# Substitutions in a minibinder against FlgN

The target is the flagellar protein FlgN from Opitutae.

Target sequence: MATQGNLFELFKVALDTHENLLHAETQAIAAKHLDTIEEILEKKDQSLEILISSKEHLPNNFQNDATISSQMDRVLELQRRNAASFKRFFDERSRKEKGLDEKLSSSDRRLRKTYLNPDR

Starting binder sequence: QTREELMKLIISFYYKALESNPSVSEVKEVFEKILKEAEGLPPEDRREVKFFVRLYKQKYLQHYLFN

Predicted starting complex, target first:
């Protein structure tokens, strides 16, 4: 069982691990290696479990550490970019499988007369 | 339930979760239900739903870390 001081060290190690997994994920997505991406996602689940459980035992101001705050910002941006890249890859596959699925129904083209703009 | 319907559900729940800030346990429960709904899909569709569940769950858990 980790001591209180070791919980903060465990959090920092897990955060480093998580950021490294996100960098590896970026490469695996670019290479379209789905099995590698699956493996990385499973490992990211594990690092996130550690981060969340460790955070519950940290003071609320743990983010005031500039190194941690900067690293968490990088992790958020890496996750955002990787998720967007992965979604784009699957959207392209789905569109090709369905052929030309961009035809809108006439009901989609007909703008509803419902209010969509604030009218002050 | 189709693959597309489950994809929309995953994304919709994520954005609702950003507003309501549910607990990690609540989020995991919802995503597990979505995975259960996916069991009736073809294998390639199940794999894709599983990918998106993991991606959006991870997006939320990272958001939770900053709260």

All structures and binding outcomes here are computed predictions, with no affinity measurements behind them.

## Candidate 1: F31->L, L55->V

Binder F31, in helix 2, has no steady target contact, while L55, in helix 3, rests on target F86. Predicted binding is stronger, and this candidate becomes the incumbent. V55 touches target L41 and A83 as well as F86, and L31 stays out of contact. The compact valine may seat the helix better, though neither substitution is tested alone.

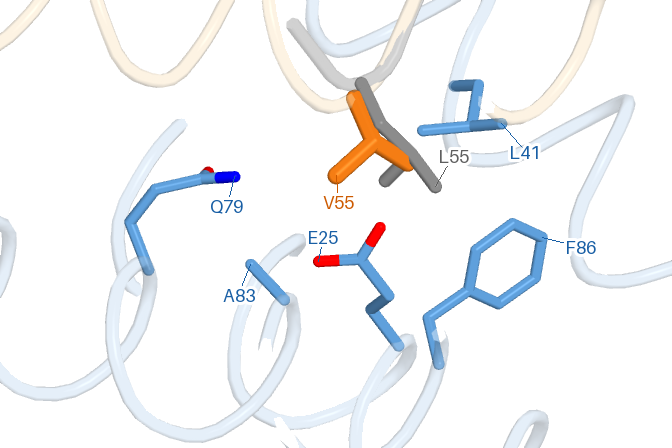
L55->V near target L41, A83 and F86, with the old side chain gray, the new one orange and target residues blue. The close-ups each come from a single predicted structure, whose polar contacts are dashed; the text follows the consensus of the predictions, so the two can differ.

## Candidate 2: R54->Y, Q58->V, L61->M

In helix 3, R54 forms salt bridges with target E42 and D45. Q58 hydrogen-bonds to target K44, D45 and the L41 backbone, and L61 lies against target L48 and I52. The result is weaker predicted binding. All three replacements still make contact, but the salt bridges and hydrogen bonds are gone, suggesting that this charged patch needs polar partners.

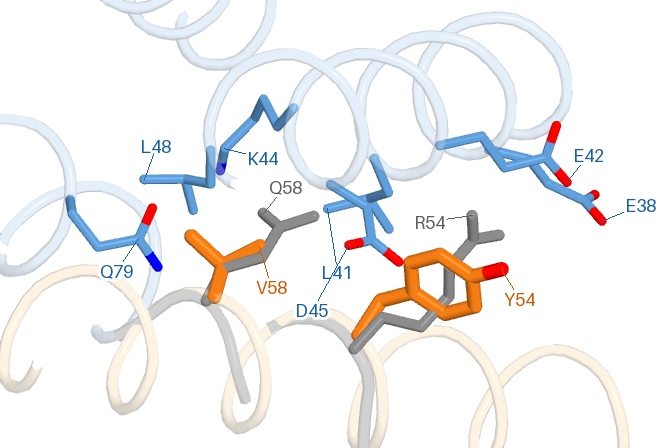
Q58->V and R54->Y beside target L41, E42, K44 and D45.

## Candidate 3: E4->K, E44->D, Q62->N

Binder E4, in helix 1, bonds to target S94 and R112, and E44 pairs with target R93. Q62 hydrogen-bonds to target H18 and the V75 backbone. Predicted binding is about the same, so the incumbent stays. K4 and D44 only graze the target, and N62 keeps just a contact with target Q79. The lost polar bonds apparently contribute little.

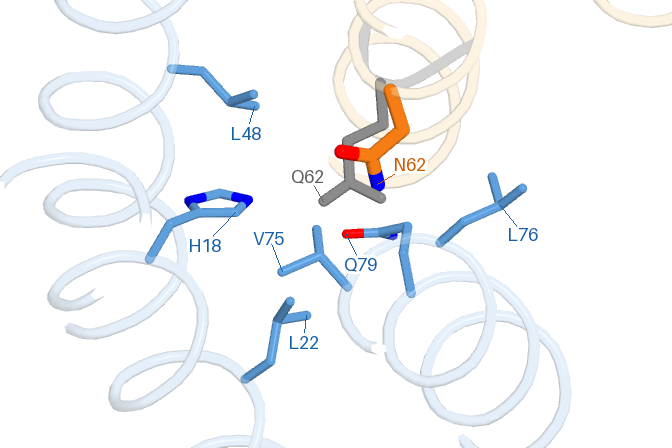
Q62->N near target H18, V75 and Q79.

## Candidate 4: R3->V, R47->S, L61->F

Binder R3 bonds to target S94 and E97, R47 forms salt bridges with target D35 and E38, and L61 touches target L48 and I52. Binding is predicted to be much weaker. The binder shifts, V3 and S47 lose steady contact, and F61 retains only target I52. Removing the arginines' charge pairing is a plausible cause, though the bulkier F61 may contribute.

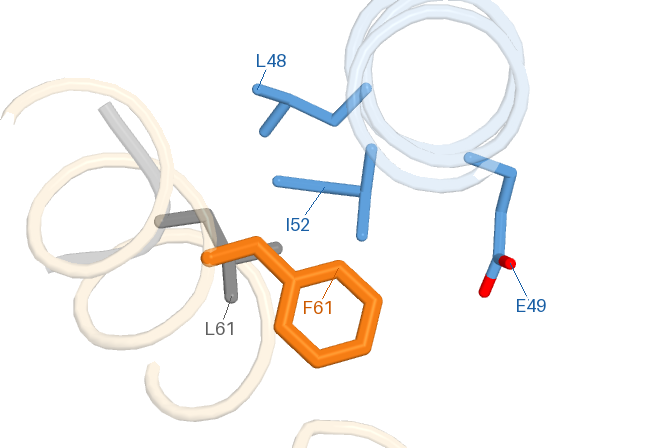
L61->F beside target L48, E49 and I52.

## Candidate 5: M7->L, E37->A, E48->D

Binder M7 and E48 both lean on target F90, and E48 also pairs with target R93. E37, in helix 2, has no steady contact. With stronger predicted binding, this candidate replaces the incumbent. L7 and D48 keep the same partners and A37 gains none, so the contacts do not explain the improvement.

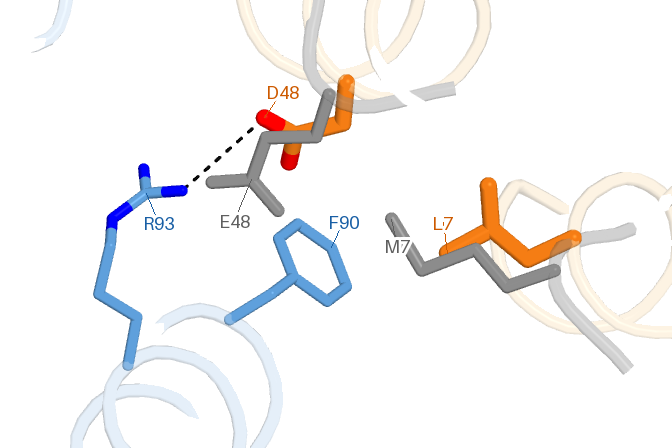
E48->D and M7->L near target F90 and R93.

## Candidate 6: R3->K, K59->F

Binder R3 makes a salt bridge with target E97, and K59 sits against target A83. Predicted binding comes out much weaker. K3 loses the bridge and lies near the like-charged target R93. F59 spreads over target Q79, N82, A83 and F86, while binder V55 loses A83. The ring may crowd its neighbor, so broader contact need not mean a better fit.

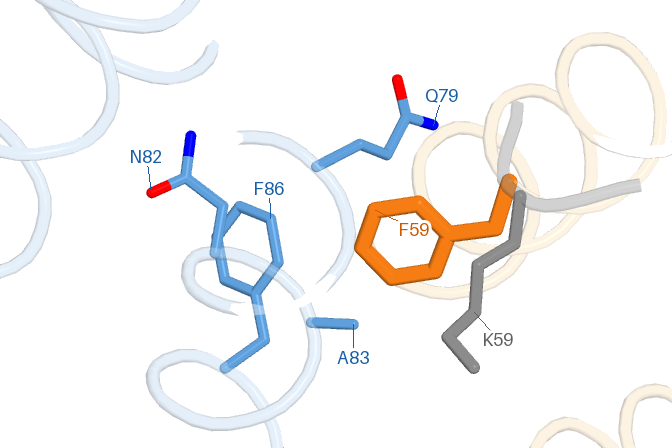
K59->F among target Q79, N82, A83 and F86.

## Candidate 7: K59->R, L61->I, L65->I

Binder K59 touches target A83, L61 touches target I52, and L65 nestles against target L51, I52 and K55. This set weakens predicted binding. R59 adds target Q79 and R80, and I61 adds L48. I65 keeps a backbone hydrogen bond to target K55 but stops packing against it. Arginine beside arginine, or β-branched residues in the helix, could be the cost.

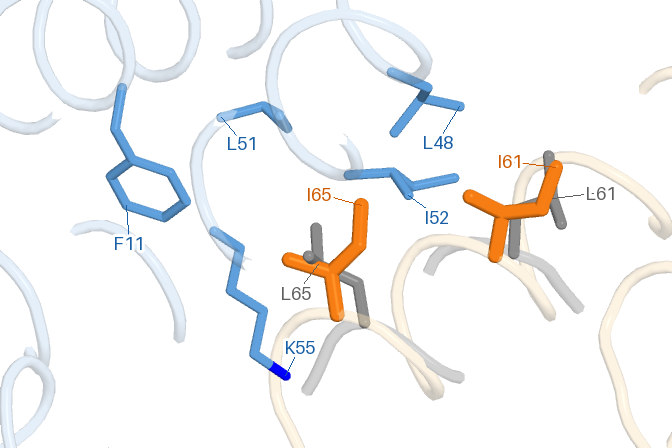
L65->I and L61->I near target L48, L51, I52 and K55.

## Candidate 8: D48->N, F51->V, K59->H

Binder D48 pairs with target R93, F51 covers target L34, I37, E38, L41 and F86, and K59 meets target A83. The prediction is for much weaker binding. In a shifted pose, N48 trades the salt bridge for a hydrogen bond, V51 reaches only target E38 and F86, and H59 hardly makes contact. Losing charge pairing and hydrophobic cover together may be too much.

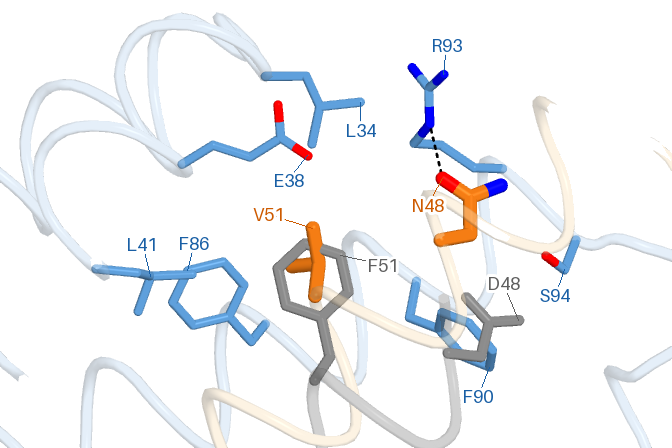
F51->V and D48->N near target E38, F86, F90 and R93.

## Candidate 9: R47->M, Q58->R, L65->H

Binder R47 pairs with target D35 and E38, Q58 bonds to target L41, K44 and D45, and L65 lies on target L51, I52 and K55. Predicted binding is far weaker. No reliable arrangement of the complex emerges, so new contacts cannot be assigned. Altering anchors spread along helix 3 probably undermines the whole fit.

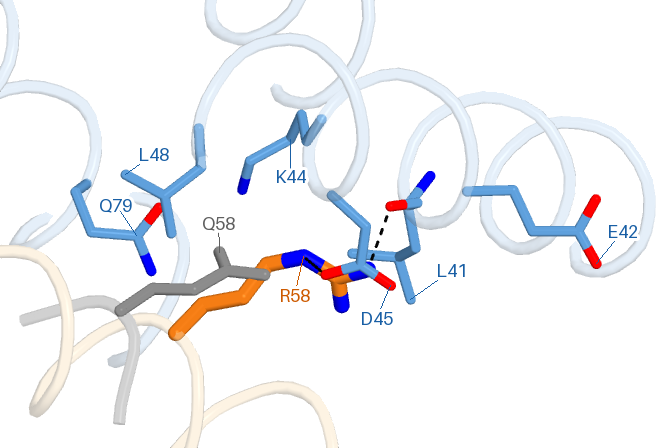
Q58->R with target L41, K44, D45 and L48.

## Candidate 10: R47->N, Y56->Q

Binder R47 holds its salt bridges to target D35 and E38, whereas Y56 only brushes target K87. Modelled binding becomes much weaker. Neither replacement has a steady contact, and binder F52, R54 and V55 each lose some packing. Since Y56 touches so little, the missing arginine is the likelier cause, consistent with candidates 4 and 9.

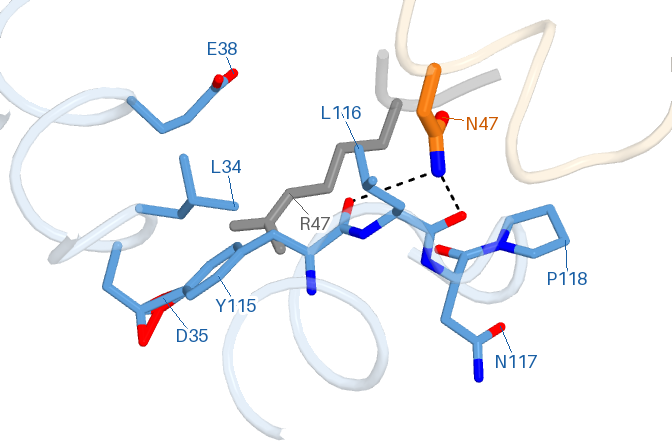
R47->N near target L34, D35 and E38.

## Candidate 11: F51->V, Q62->W, Y64->I

Binder F51 covers the patch around target L41 and F86, Q62 bonds to target H18 and V75, and Y64 hydrogen-bonds to target E56. Predicted binding is essentially unchanged, and the incumbent holds. The binder shifts, with V51 touching target E38, L41, F86 and F90, and I64 losing contact. W62 reaches target L15, H18, M72, V75 and Q79, which may offset losses elsewhere. Valine at 51 is therefore tolerable in some settings.

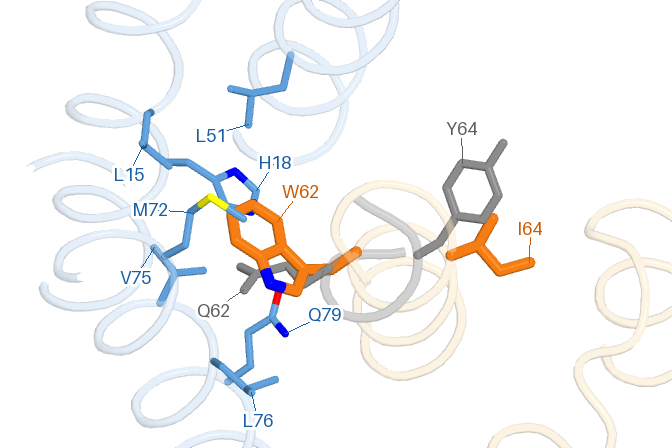
Q62->W and Y64->I with target L15, H18, M72, V75 and Q79.

## Candidate 12: S25->K, F51->I

Binder S25, in helix 2, has no steady contact, and F51 spans target L34, I37, E38, L41 and F86. Predicted binding stays about level, leaving the incumbent in place. K25 remains off the interface, while I51 gives up target L34 and I37 and gains F90. This patch apparently does not require an aromatic ring.

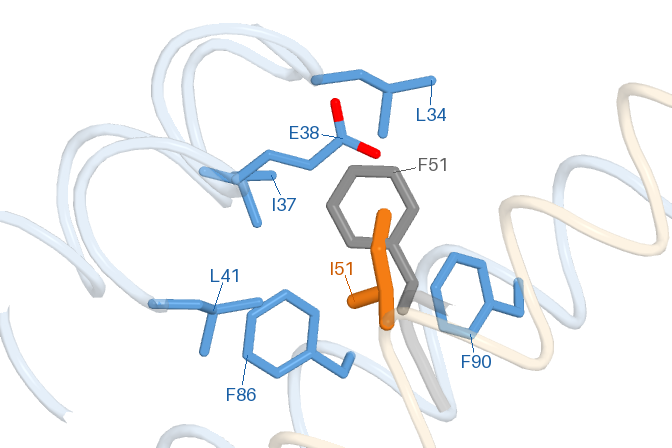
F51->I among target L34, I37, E38, L41, F86 and F90.

## Candidate 13: Y15->D, L65->T, F66->L

Binder Y15, in helix 1, makes no steady contact. L65 rests on target L51, I52 and K55, and F66 on target M72, V75 and L76. Weaker binding is predicted. T65 and L66 retain those partners, and L66 adds target F11, so lost partners at these positions are not the explanation. Smaller side chains may bury less surface, or D15 may unsettle the binder's fold.

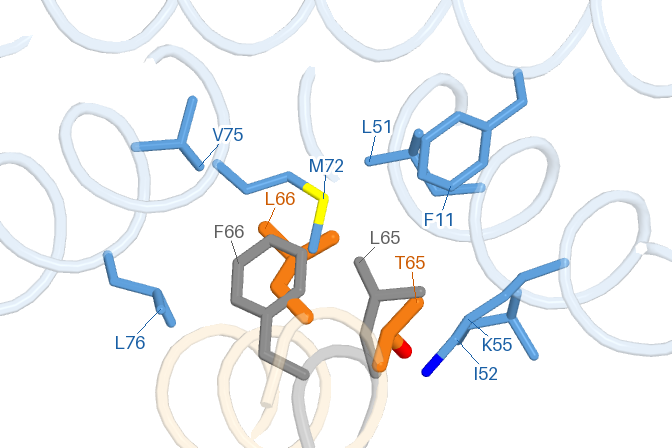
L65->T and F66->L near target L51, I52, K55, M72 and L76.

## Candidate 14: D48->W, F52->W, Q58->K

Binder D48 pairs with target R93, F52 lies on target F86 and F90, and Q58 bonds to target L41, K44 and D45. These substitutions make predicted binding much weaker. The binder moves, and both tryptophans contact target L111 instead. K58 pairs with target D45 but sits near the positive K44. Excess bulk and charge repulsion are both plausible causes.

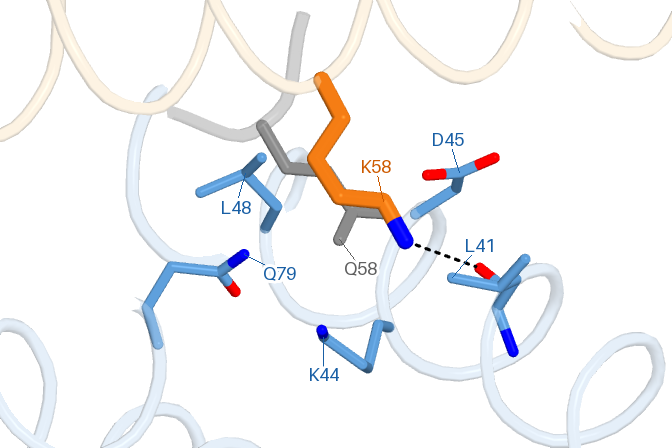
Q58->K beside target L41, K44 and D45.

## Candidate 15: E4->D, F51->I, Q62->L

Binder E4 has no steady contact in the incumbent. F51 covers the patch around target L41 and F86, and Q62 hydrogen-bonds to target H18 and V75. Predicted binding is stronger, and all three substitutions carry forward. D4 bonds to target S94, I51 touches target I37, E38, L41, F86 and F90, and L62 packs against target H18, L48, V75 and Q79. Because I51 brought no gain in candidate 12, hydrophobic filling by L62 is an attractive explanation, though it is not isolated.

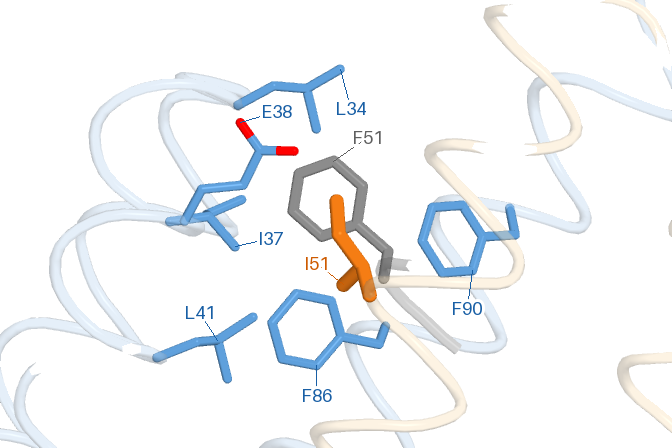
F51->I with target I37, E38, L41, F86 and F90.

## Candidate 16: E44->Q, L62->D, F66->Y

Binder E44 lies near the like-charged target E97, L62 sits among target H18, L48, V75 and Q79, and F66 touches target M72 and L76. The candidate has weaker predicted binding. Q44 makes only glancing contact, and Y66 gains a hydrogen bond to target D73. D62 bonds to target H18 but loses L48 and V75. A charge probably suits this partly hydrophobic pocket poorly.

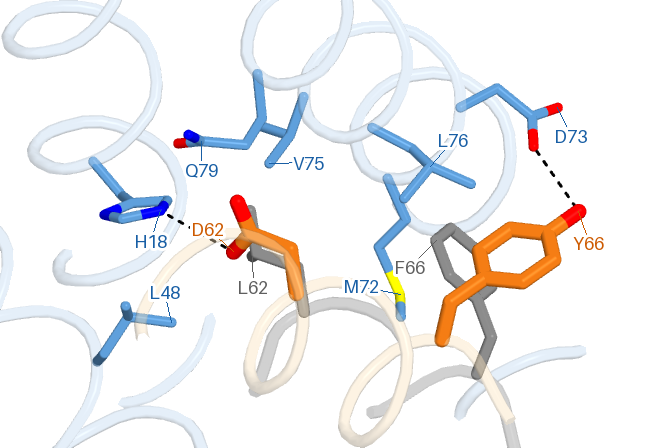
L62->D and F66->Y near target H18, M72, D73 and Q79.

## Candidate 17: L7->M, I51->F

Both substitutions restore starting residues. Binder L7 touches target F90, and I51 spans target I37, E38, L41, F86 and F90. Predicted binding weakens. M7 keeps F90, while F51 gains target L34 but loses F86, as does binder F52. In this setting, isoleucine may let its neighbor pack better, although M7 could share the cost.

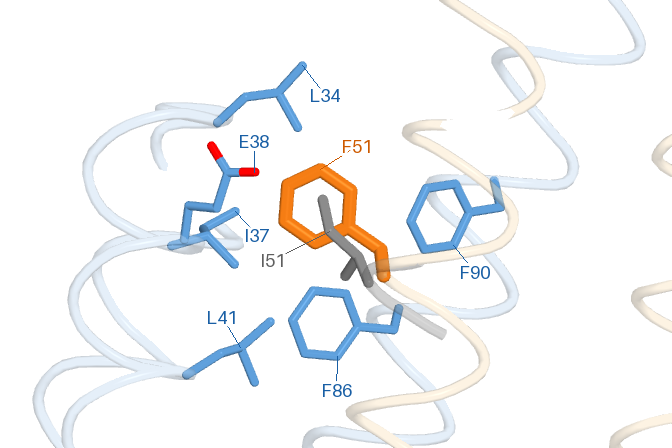
I51->F among target L34, L41, F86 and F90.

## Candidate 18: I51->F, F52->W, L61->M

Binder I51 lies between target I37 and F90, F52 rests on target F86, K87 and F90, and L61 touches target L48. The outcome is weaker predicted binding. F51 loses target I37 and E38, W52 keeps its partners, and M61 adds target E49 and I52. Binder R3 and D4 lose their hydrogen bonds, so larger adjacent rings may disturb the seating of helix 1.

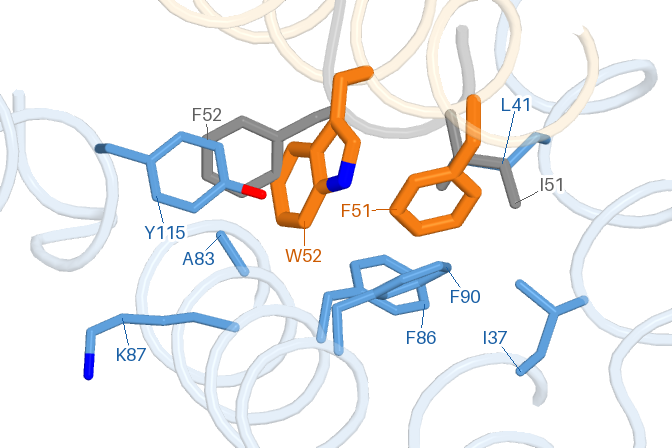
I51->F and F52->W near target L41, F86, K87 and F90.

## Candidate 19: R54->Q, Y64->E

Binder R54 lies on target L41 and forms salt bridges with target E42 and D45, while Y64 has no steady contact. Predicted binding is much weaker. The pose shifts, Q54 hydrogen-bonds to target D45 and the L41 backbone, and E64 stays out of contact. As in candidate 2, a neutral residue at 54 seems a poor replacement for a positive one.

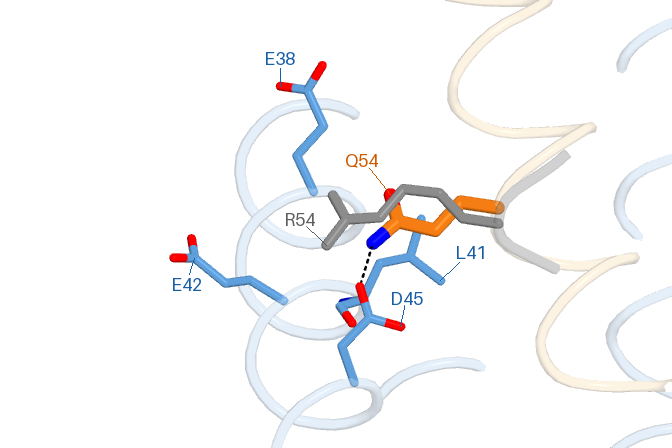
R54->Q beside target L41, E42 and D45.

## The final design and what FlgN wants

Candidate 15 is the best overall, with a confidently modelled interface and much stronger predicted binding than the start. It carries E4->D, M7->L, F31->L, E37->A, E48->D, F51->I, L55->V and Q62->L.

Final binder sequence: QTRDELLKLIISFYYKALESNPSVSEVKEVLEKILKAAEGLPPEDRRDVKIFVRVYKQKYLLHYLFN

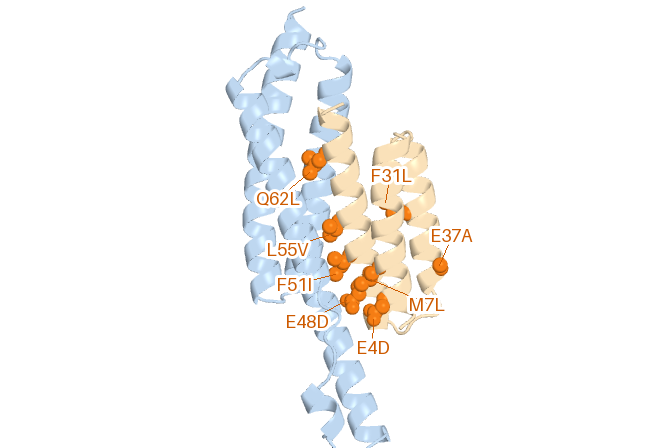
The final complex, with the target pale blue, the binder pale orange and side chains that differ from the start as orange spheres.

The predictions favor a binder whose helix 3 carries the interface, combining hydrophobic packing with matched charges. They favor arginine at binder 47, facing target D35 and E38, and at 54, facing target E42 and D45. Neutral Q58 can bond to both target K44 and D45, and D48 complements target R93.

Moderately sized hydrophobic side chains are preferred elsewhere. Binder L7, I51, F52 and V55 cover the surface around target F86 and F90. Binder L62 fills the pocket by target L48 and V75, while L61, L65 and F66 cover target L48, I52, M72 and L76. Candidates that replace binder R3 or K59 also have weaker predicted binding.

Since substitutions come in groups, each preference is an inference. The predictions argue against neutralizing binder 47 or 54, adding positive charge at 58, placing an acid at 62, or crowding 48, 52 and 59 with larger rings.